# Substitutions in a minibinder for an interleukin family protein

The target is an interleukin family protein.

Target sequence: MLRELRAAFSPVKSFFQMKDELGDLLLTGSLLEDFKGYLGCQALSEMIQFYLEDVMPKAESDSKDIKEHVNSLGEKLKTLRLRLRRCHQFLPCENKSKAVEQVKNVFSKLQERGVYKAMGEFDIFINYIEAYMTMKIRN

Starting binder sequence: GLKLTPEEIEEFISGAVNDEISEGVKAMAKRLQGLPEDKYQKVQNASFIVLFSDEDEKDEAIDDLAEVLASL

Predicted starting complex, target first:
Amino acid sequence: MLRELRAAFSPVKSFFQMKDELGDLLLTGSLLEDFKGYLGCQALSEMIQFYLEDVMPKAESDSKDIKEHVNSLGEKLKTLRLRLRRCHQFLPCENKSKAVEQVKNVFSKLQERGVYKAMGEFDIFINYIEAYMTMKIRN
Amino acid sequence: GLKLTPEEIEEFISGAVNDEISEGVKAMAKRLQGLPEDKYQKVQNASFIVLFSDEDEKDEAIDDLAEVLASL
Repeated sequence: MLRELRAAFSPVKSFFQMKDELGDLLLTGSLLEDFKGYLGCQALSEMIQFYLEDVMPKAESDSKDIKEHVNSLGEKLKTLRLRLRRCHQFLPCENKSKAVEQVKNVFSKLQERGVYKAMGEFDIFINYIEAYMTMKIRN
Repeated sequence: GLKLTPEEIEEFISGAVNDEISEGVKAMAKRLQGLPEDKYQKVQNASFIVLFSDEDEKDEAIDDLAEVLASL
């Protein structure tokens, strides 16, 4: 799963990261702490939705190749969202993440520049998913 | 905490793996939602790992979930 996400991002990584002119991270350490804490389930769910609903529809390019790779990445995220929804049937995640809310607020204020920033940081998002999935049971 | 019988643990894991919700699985899920947050988080995380693991890693993930459920 995670290797498929990294492979799907690789073709567009340079395109978005080179166009990202902002120095500050959108995906901050506060978000990572939510992924590693009791909000991990909710943070993961909300960030998948953020990329699928807010970021990727705006990540259009004149390049047909970039569009196709973004769509391929989006399909991988939809598969992950489906698996998350199946888990929610048994074990719902009801608390909201303030860190994700802040990510969405900052993204909204950046307008078109936010799209390049968020897509350019997709590898950070993958690292945060990995942190959640490799979190050890405390014993 | 809540103690699950071996039969209850097996039923919960089967429901999570097969994505099928029996009345027993629904009842167990509601009982588990009453756990302290740290224990509920452990159950959630172990269950997600079962669902997200590749086929060659699922058996280990299932064993880990069973151990978490037995330690509640």

All structures and binding outcomes here are computed predictions, not experimental measurements.

## Candidate 1

With tryptophan in place of the binder's Lys42 and methionine in place of Gln44, predicted affinity falls sharply. Lys42 rests against target Arg138, and Gln44 hydrogen-bonds to the backbone of target Pro92. Methionine cannot donate that bond, a plausible cost, but the candidate has no reliable pose and the two effects cannot be separated.

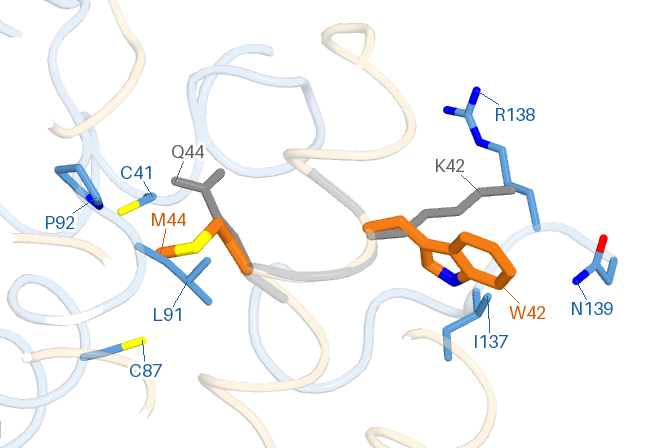
Trp42 and Met44, overlaid on the earlier pose near target Pro92 and Arg138, with old side chains gray, new ones orange and target residues blue. Only one of the repeated predictions is pictured each time, with dashes for its possible hydrogen bonds; the text goes by what most predictions agree on, which may be fewer bonds.

## Candidate 2

Methionine in place of Tyr40, together with tyrosine in place of Val43, is expected to hurt. Both original residues touch target Leu91, and Tyr40 hydrogen-bonds to the neighboring Pro92 backbone. Losing that bond or crowding the loop could be responsible, though the new pose is too uncertain to tell.

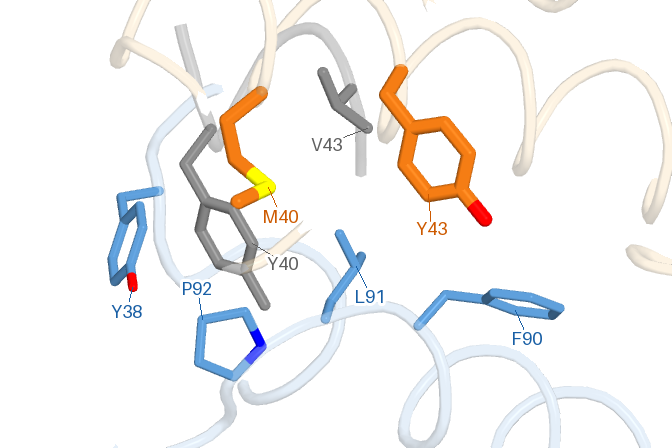
Met40 and Tyr43, with target Leu91 and Pro92.

## Candidate 3

Tryptophan in place of Ile21 leaves predicted affinity about the same. Either side chain reaches from a binder loop to target Gln89 and Phe90, so the larger ring finds no new partner. Elsewhere, binder Phe12 loses touch with target Leu91.

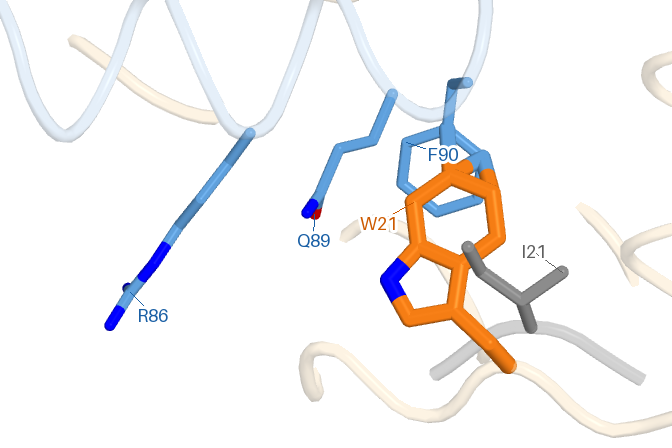
Tryptophan in place of Ile21, with target Gln89 and Phe90.

## Candidate 4

Phenylalanine in place of Ile21 lowers predicted affinity. The binder cannot be placed reliably, leaving the fate of its contacts with target Gln89 and Phe90 unknown. Since tryptophan is tolerated, bulk alone is no explanation.

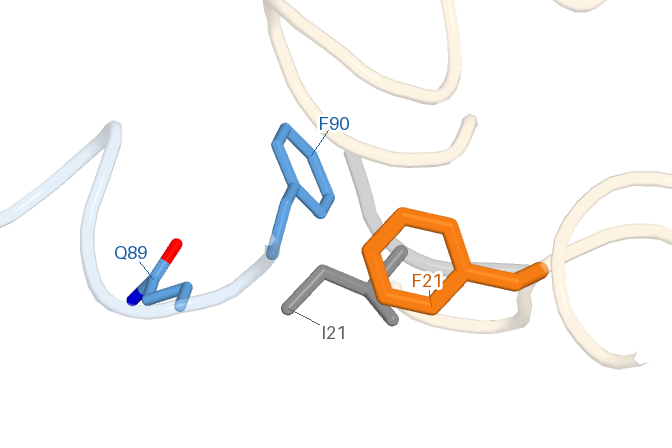
Phenylalanine in place of Ile21, overlaid on the earlier pose beside target Gln89 and Phe90.

## Candidate 5

This candidate has phenylalanine in place of Glu20 and valine in place of Tyr40, and predicted affinity falls. Glu20, in a loop, has no consistent target partner, while valine lacks the hydroxyl with which Tyr40 can bond to target Pro92. Both candidates that replace Tyr40 fare poorly, but neither isolates it or yields a dependable pose.

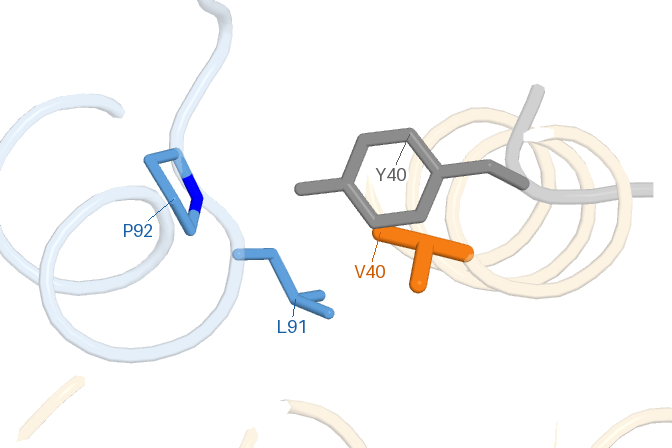
Valine in place of Tyr40, with target Leu91 and Pro92.

## Candidate 6

Glutamate in place of Ile21 is expected to make little difference. It keeps the contact with target Phe90 and gives up Gln89. Tolerance of a charge suggests a partly exposed position. The starting sequence remains the working design.

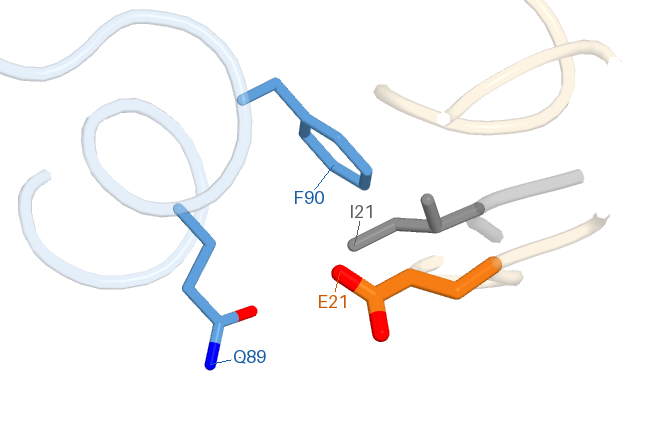
Glutamate in place of Ile21, with target Gln89 and Phe90.

## Candidate 7

With leucine in place of Phe52, predicted affinity rises. From the binder's third helix, phenylalanine touches target Leu80, Arg83, Leu84 and Met133. Leucine keeps Leu80 and Met133 and trades the others for Leu44, Ile129 and Tyr132, suggesting that its smaller, branched shape fits better between these helices.

Nearby, binder Asn45 shifts its hydrogen bond from the backbone of target Tyr132 to the side chain. Binder Phe48 and Ile49 also gain target Cys93 and Lys136, respectively. Leu52 enters the working design.

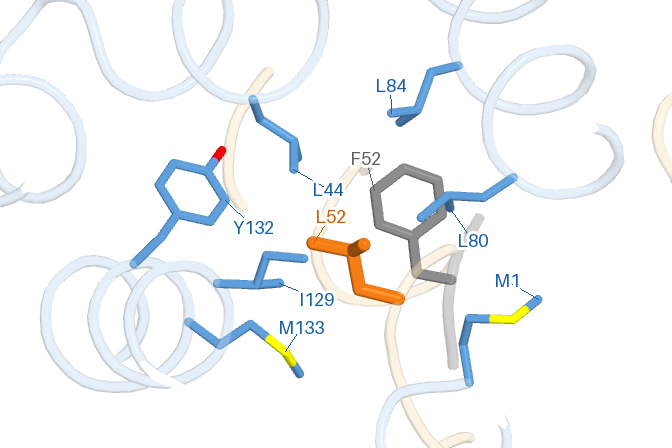
Leucine in place of Phe52, with target Leu44, Leu80, Ile129, Tyr132 and Met133.

## Candidate 8

Tryptophan in place of Leu51 is expected to hurt binding. Leucine lies along target Arg83, Leu84 and Cys87, whereas tryptophan misses Leu84. Binder Leu52 also loses target Ile129, and binder Asp54 loses its hydrogen bonds to the backbone of target Leu2 and Arg3. The large ring may push this end of the interface out of position.

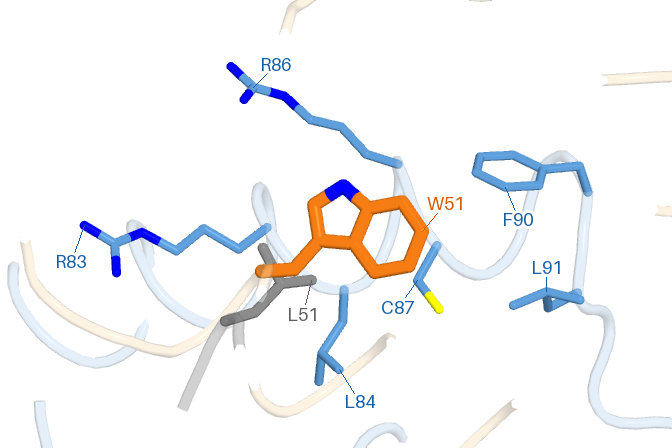
Tryptophan in place of Leu51, with target Arg83, Leu84 and Cys87.

## Candidate 9

Predicted affinity holds steady with valine in place of Leu51. The shorter side chain no longer reaches target Cys87 but retains Arg83 and Leu84, apparently enough hydrophobic contact for this site. The working design keeps leucine.

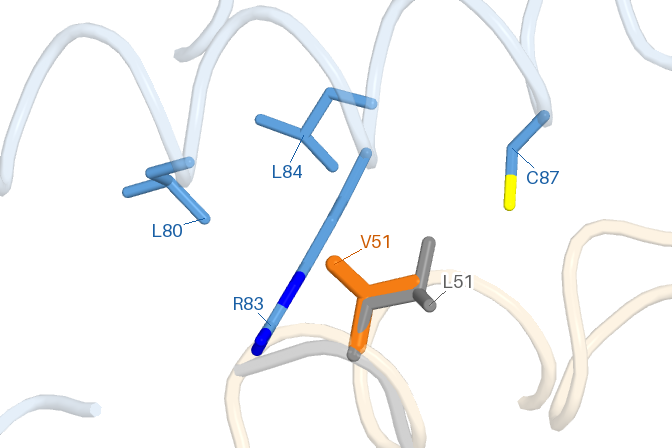
Valine in place of Leu51, with target Arg83, Leu84 and Cys87.

## Candidate 10

Putting alanine in place of Ser22 makes predicted affinity fall. Neither residue consistently touches the target, yet binder Gln33 loses both its hydrogen bond to the target's Phe90 backbone and its contact with Pro92. The serine hydroxyl may help shape the binder's loop, which would make the effect indirect.

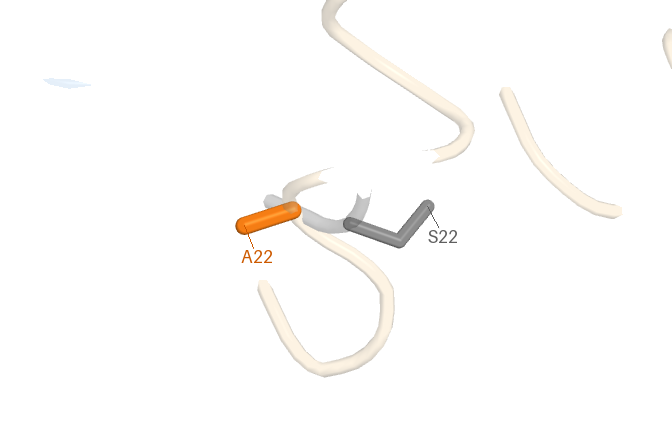
Alanine in place of Ser22, with the old binder overlaid on the new pose and no target residue near enough to draw.

## Candidate 11

Isoleucine in place of Ala16 and arginine in place of Asp64 are together expected to help. In the working design, Ala16 on the first helix has no stable target contact; isoleucine reaches target Phe90, plausibly burying more of its ring. On the fourth helix, Asp64 only grazes target Ile137, and arginine grazes Ile137 and Asn139. Binder Phe48 loses target Cys93. Neither substitution can be credited alone, and both are carried forward.

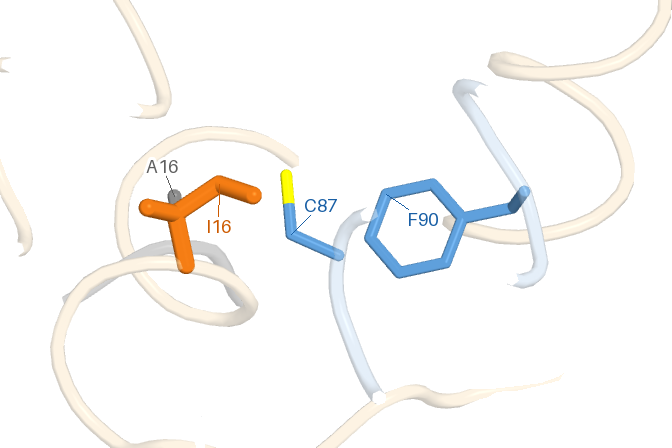
Isoleucine in place of Ala16, with target Cys87 and Phe90.

## Candidate 12

Phenylalanine in place of Leu52 restores the starting residue, and predicted affinity falls. The ring keeps target Leu80 and Met133 but loses Leu44, Ile129 and Tyr132. A contact with target Met1 and a hydrogen bond from its own backbone to target Arg83 apparently do not compensate. Binder Asn45 and Leu51 also stop resting against target Tyr132 and Leu84, respectively, again suggesting that leucine fits better.

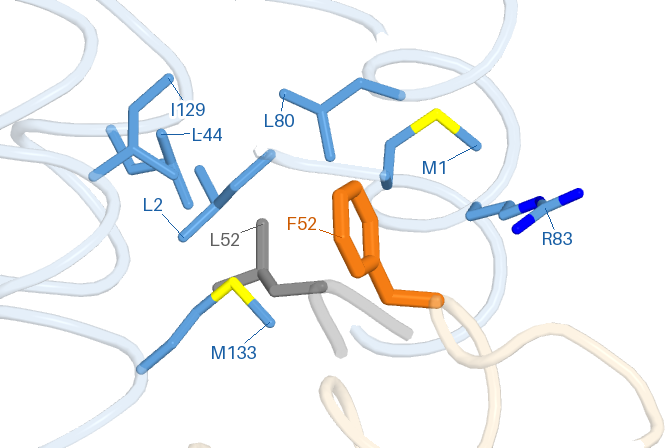
Phenylalanine in place of Leu52, with target Met1, Leu80, Arg83 and Met133.

## Candidate 13

Proline in place of Ile21 has little effect on predicted affinity. Like isoleucine, it touches target Phe90, and binder Phe48 regains target Cys93. The loop seems to accept even a constrained backbone, but Ile21 stays.

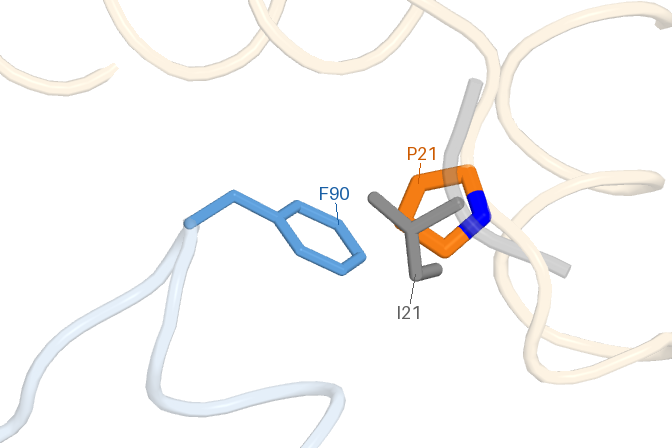
Proline in place of Ile21, with target Phe90.

## Candidate 14

Methionine in place of Leu52 is expected to hurt. It retains leucine's target partners except Ile129. Binder Phe48 exchanges target Tyr132 for Cys93, while binder Leu51 loses target Leu84 and forms a backbone hydrogen bond to target Arg83. Hydrophobicity alone seems insufficient: a flexible, unbranched chain may fill this pocket less snugly.

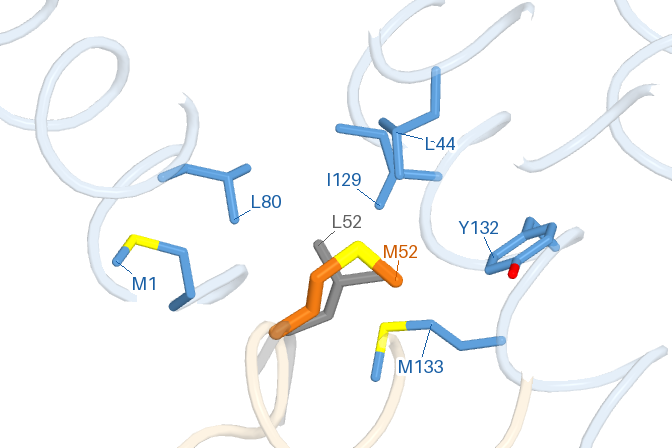
Methionine in place of Leu52, with target Leu44, Leu80, Ile129 and Tyr132.

## Candidate 15

With methionine in place of Glu37, predicted affinity is essentially unchanged. This third-helix position loses its contact with target Tyr38. Possibly offsetting that, binder Phe48 touches target Cys93 and binder Arg64 hydrogen-bonds to the backbone of target Ile137. The working design keeps Glu37.

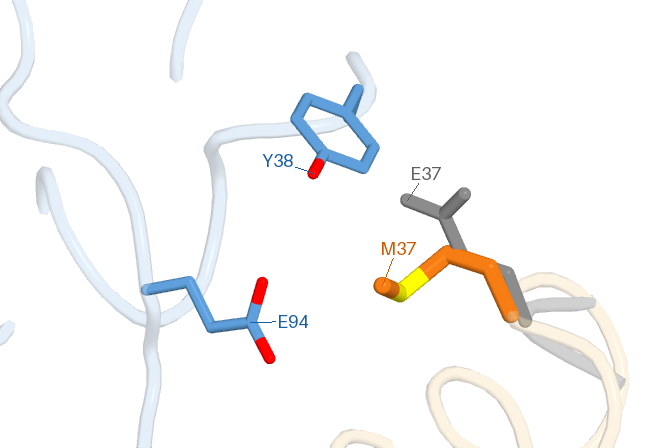
Methionine in place of Glu37, with target Tyr38 and Glu94.

## Candidate 16

Isoleucine in place of Phe48 brings a large rise in predicted affinity. From the third helix, it keeps target Cys41, Leu84 and Tyr132 while giving up Cys87. Binder Tyr40 gains a hydrogen bond to the backbone of target Leu91, and binder Arg64 settles against target Ile137. A smaller hydrophobic residue may let the surrounding surfaces meet more closely, though the contacts only partly explain so large a gain. Ile48 joins the working design.

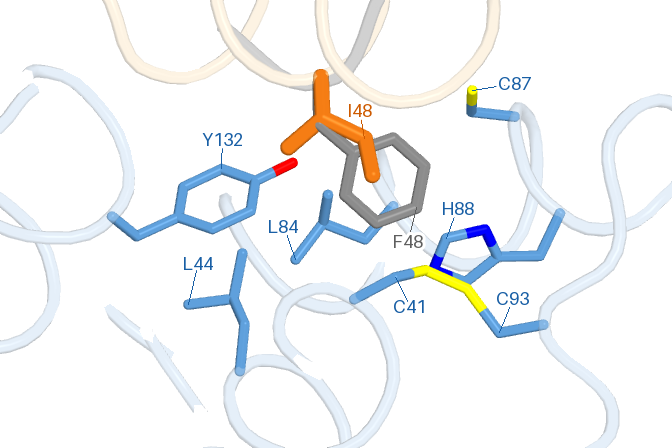
Isoleucine in place of Phe48, with target Cys41, Leu84, Cys87 and Tyr132.

## Candidate 17

Serine in place of Ile21 is expected to be about neutral. It only brushes target Phe90, which also loses contact with binder Phe12. The backbone hydrogen bond from binder Asp19 to target Arg86 disappears, while binder Leu32 gains target Leu91. This region seems able to absorb some rearrangement, and Ile21 is retained.

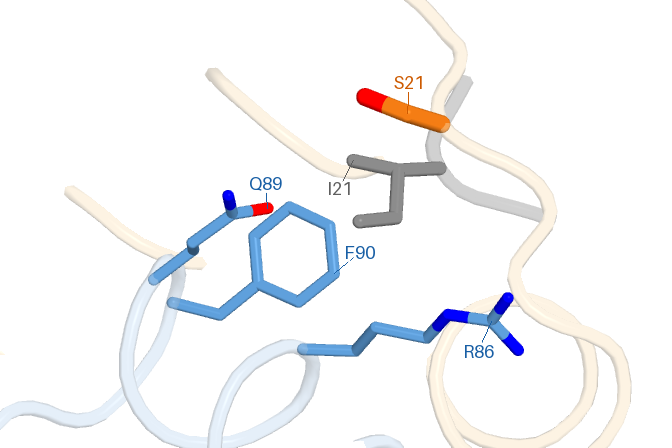
Serine in place of Ile21, with target Arg86, Gln89 and Phe90.

## What the predictions favor

The best design is candidate 16, which carries Ile16, Ile48, Leu52 and Arg64. Its interface is modelled with confidence, and its predicted affinity is far above that of the start.

Final binder sequence: GLKLTPEEIEEFISGIVNDEISEGVKAMAKRLQGLPEDKYQKVQNASIIVLLSDEDEKDEAIDRLAEVLASL

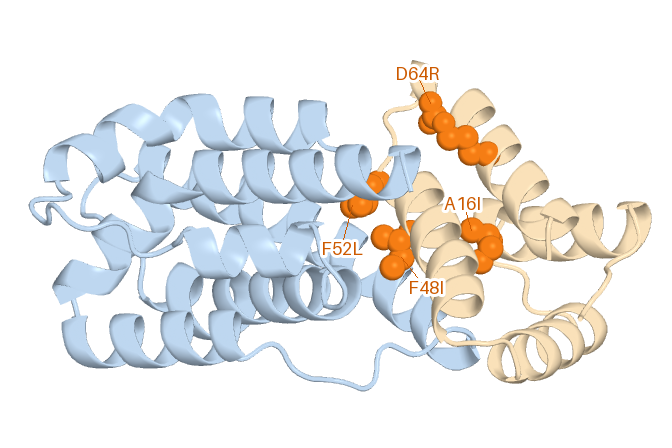
The final complex, with the target pale blue, the binder pale orange and side chains that differ from the start as orange spheres.

Against the target's helices, the predictions favor medium-sized, branched hydrophobic residues on the binder's third helix. Ile48 meets target Cys41, Leu84 and Tyr132, while Leu52 sits among target Leu44, Leu80, Ile129, Tyr132 and Met133. Binder position 51 accepts leucine or valine.

A second patch surrounds target Phe90 with binder Phe12, Ile16, Val25 and Ala29, although the evidence for Ile16 is shared with Arg64. Nearby position 21 accepts widely varied side chains.

Polar contacts border these patches. Binder Gln33, Tyr40 and Gln44 hydrogen-bond to the target backbone from Phe90 to Pro92, and binder Asn45 bonds to target Tyr132. Salt bridges, whose value is untested here, join binder Asp19 to target Arg86 and binder Asp54 and Asp56 to target Arg3.

In the binder, the predictions disfavor phenylalanine at 21, 48 or 52, methionine at 52, tryptophan at 51 and alanine at 22. They also suggest keeping Tyr40 and Gln44, though that evidence comes only from paired substitutions.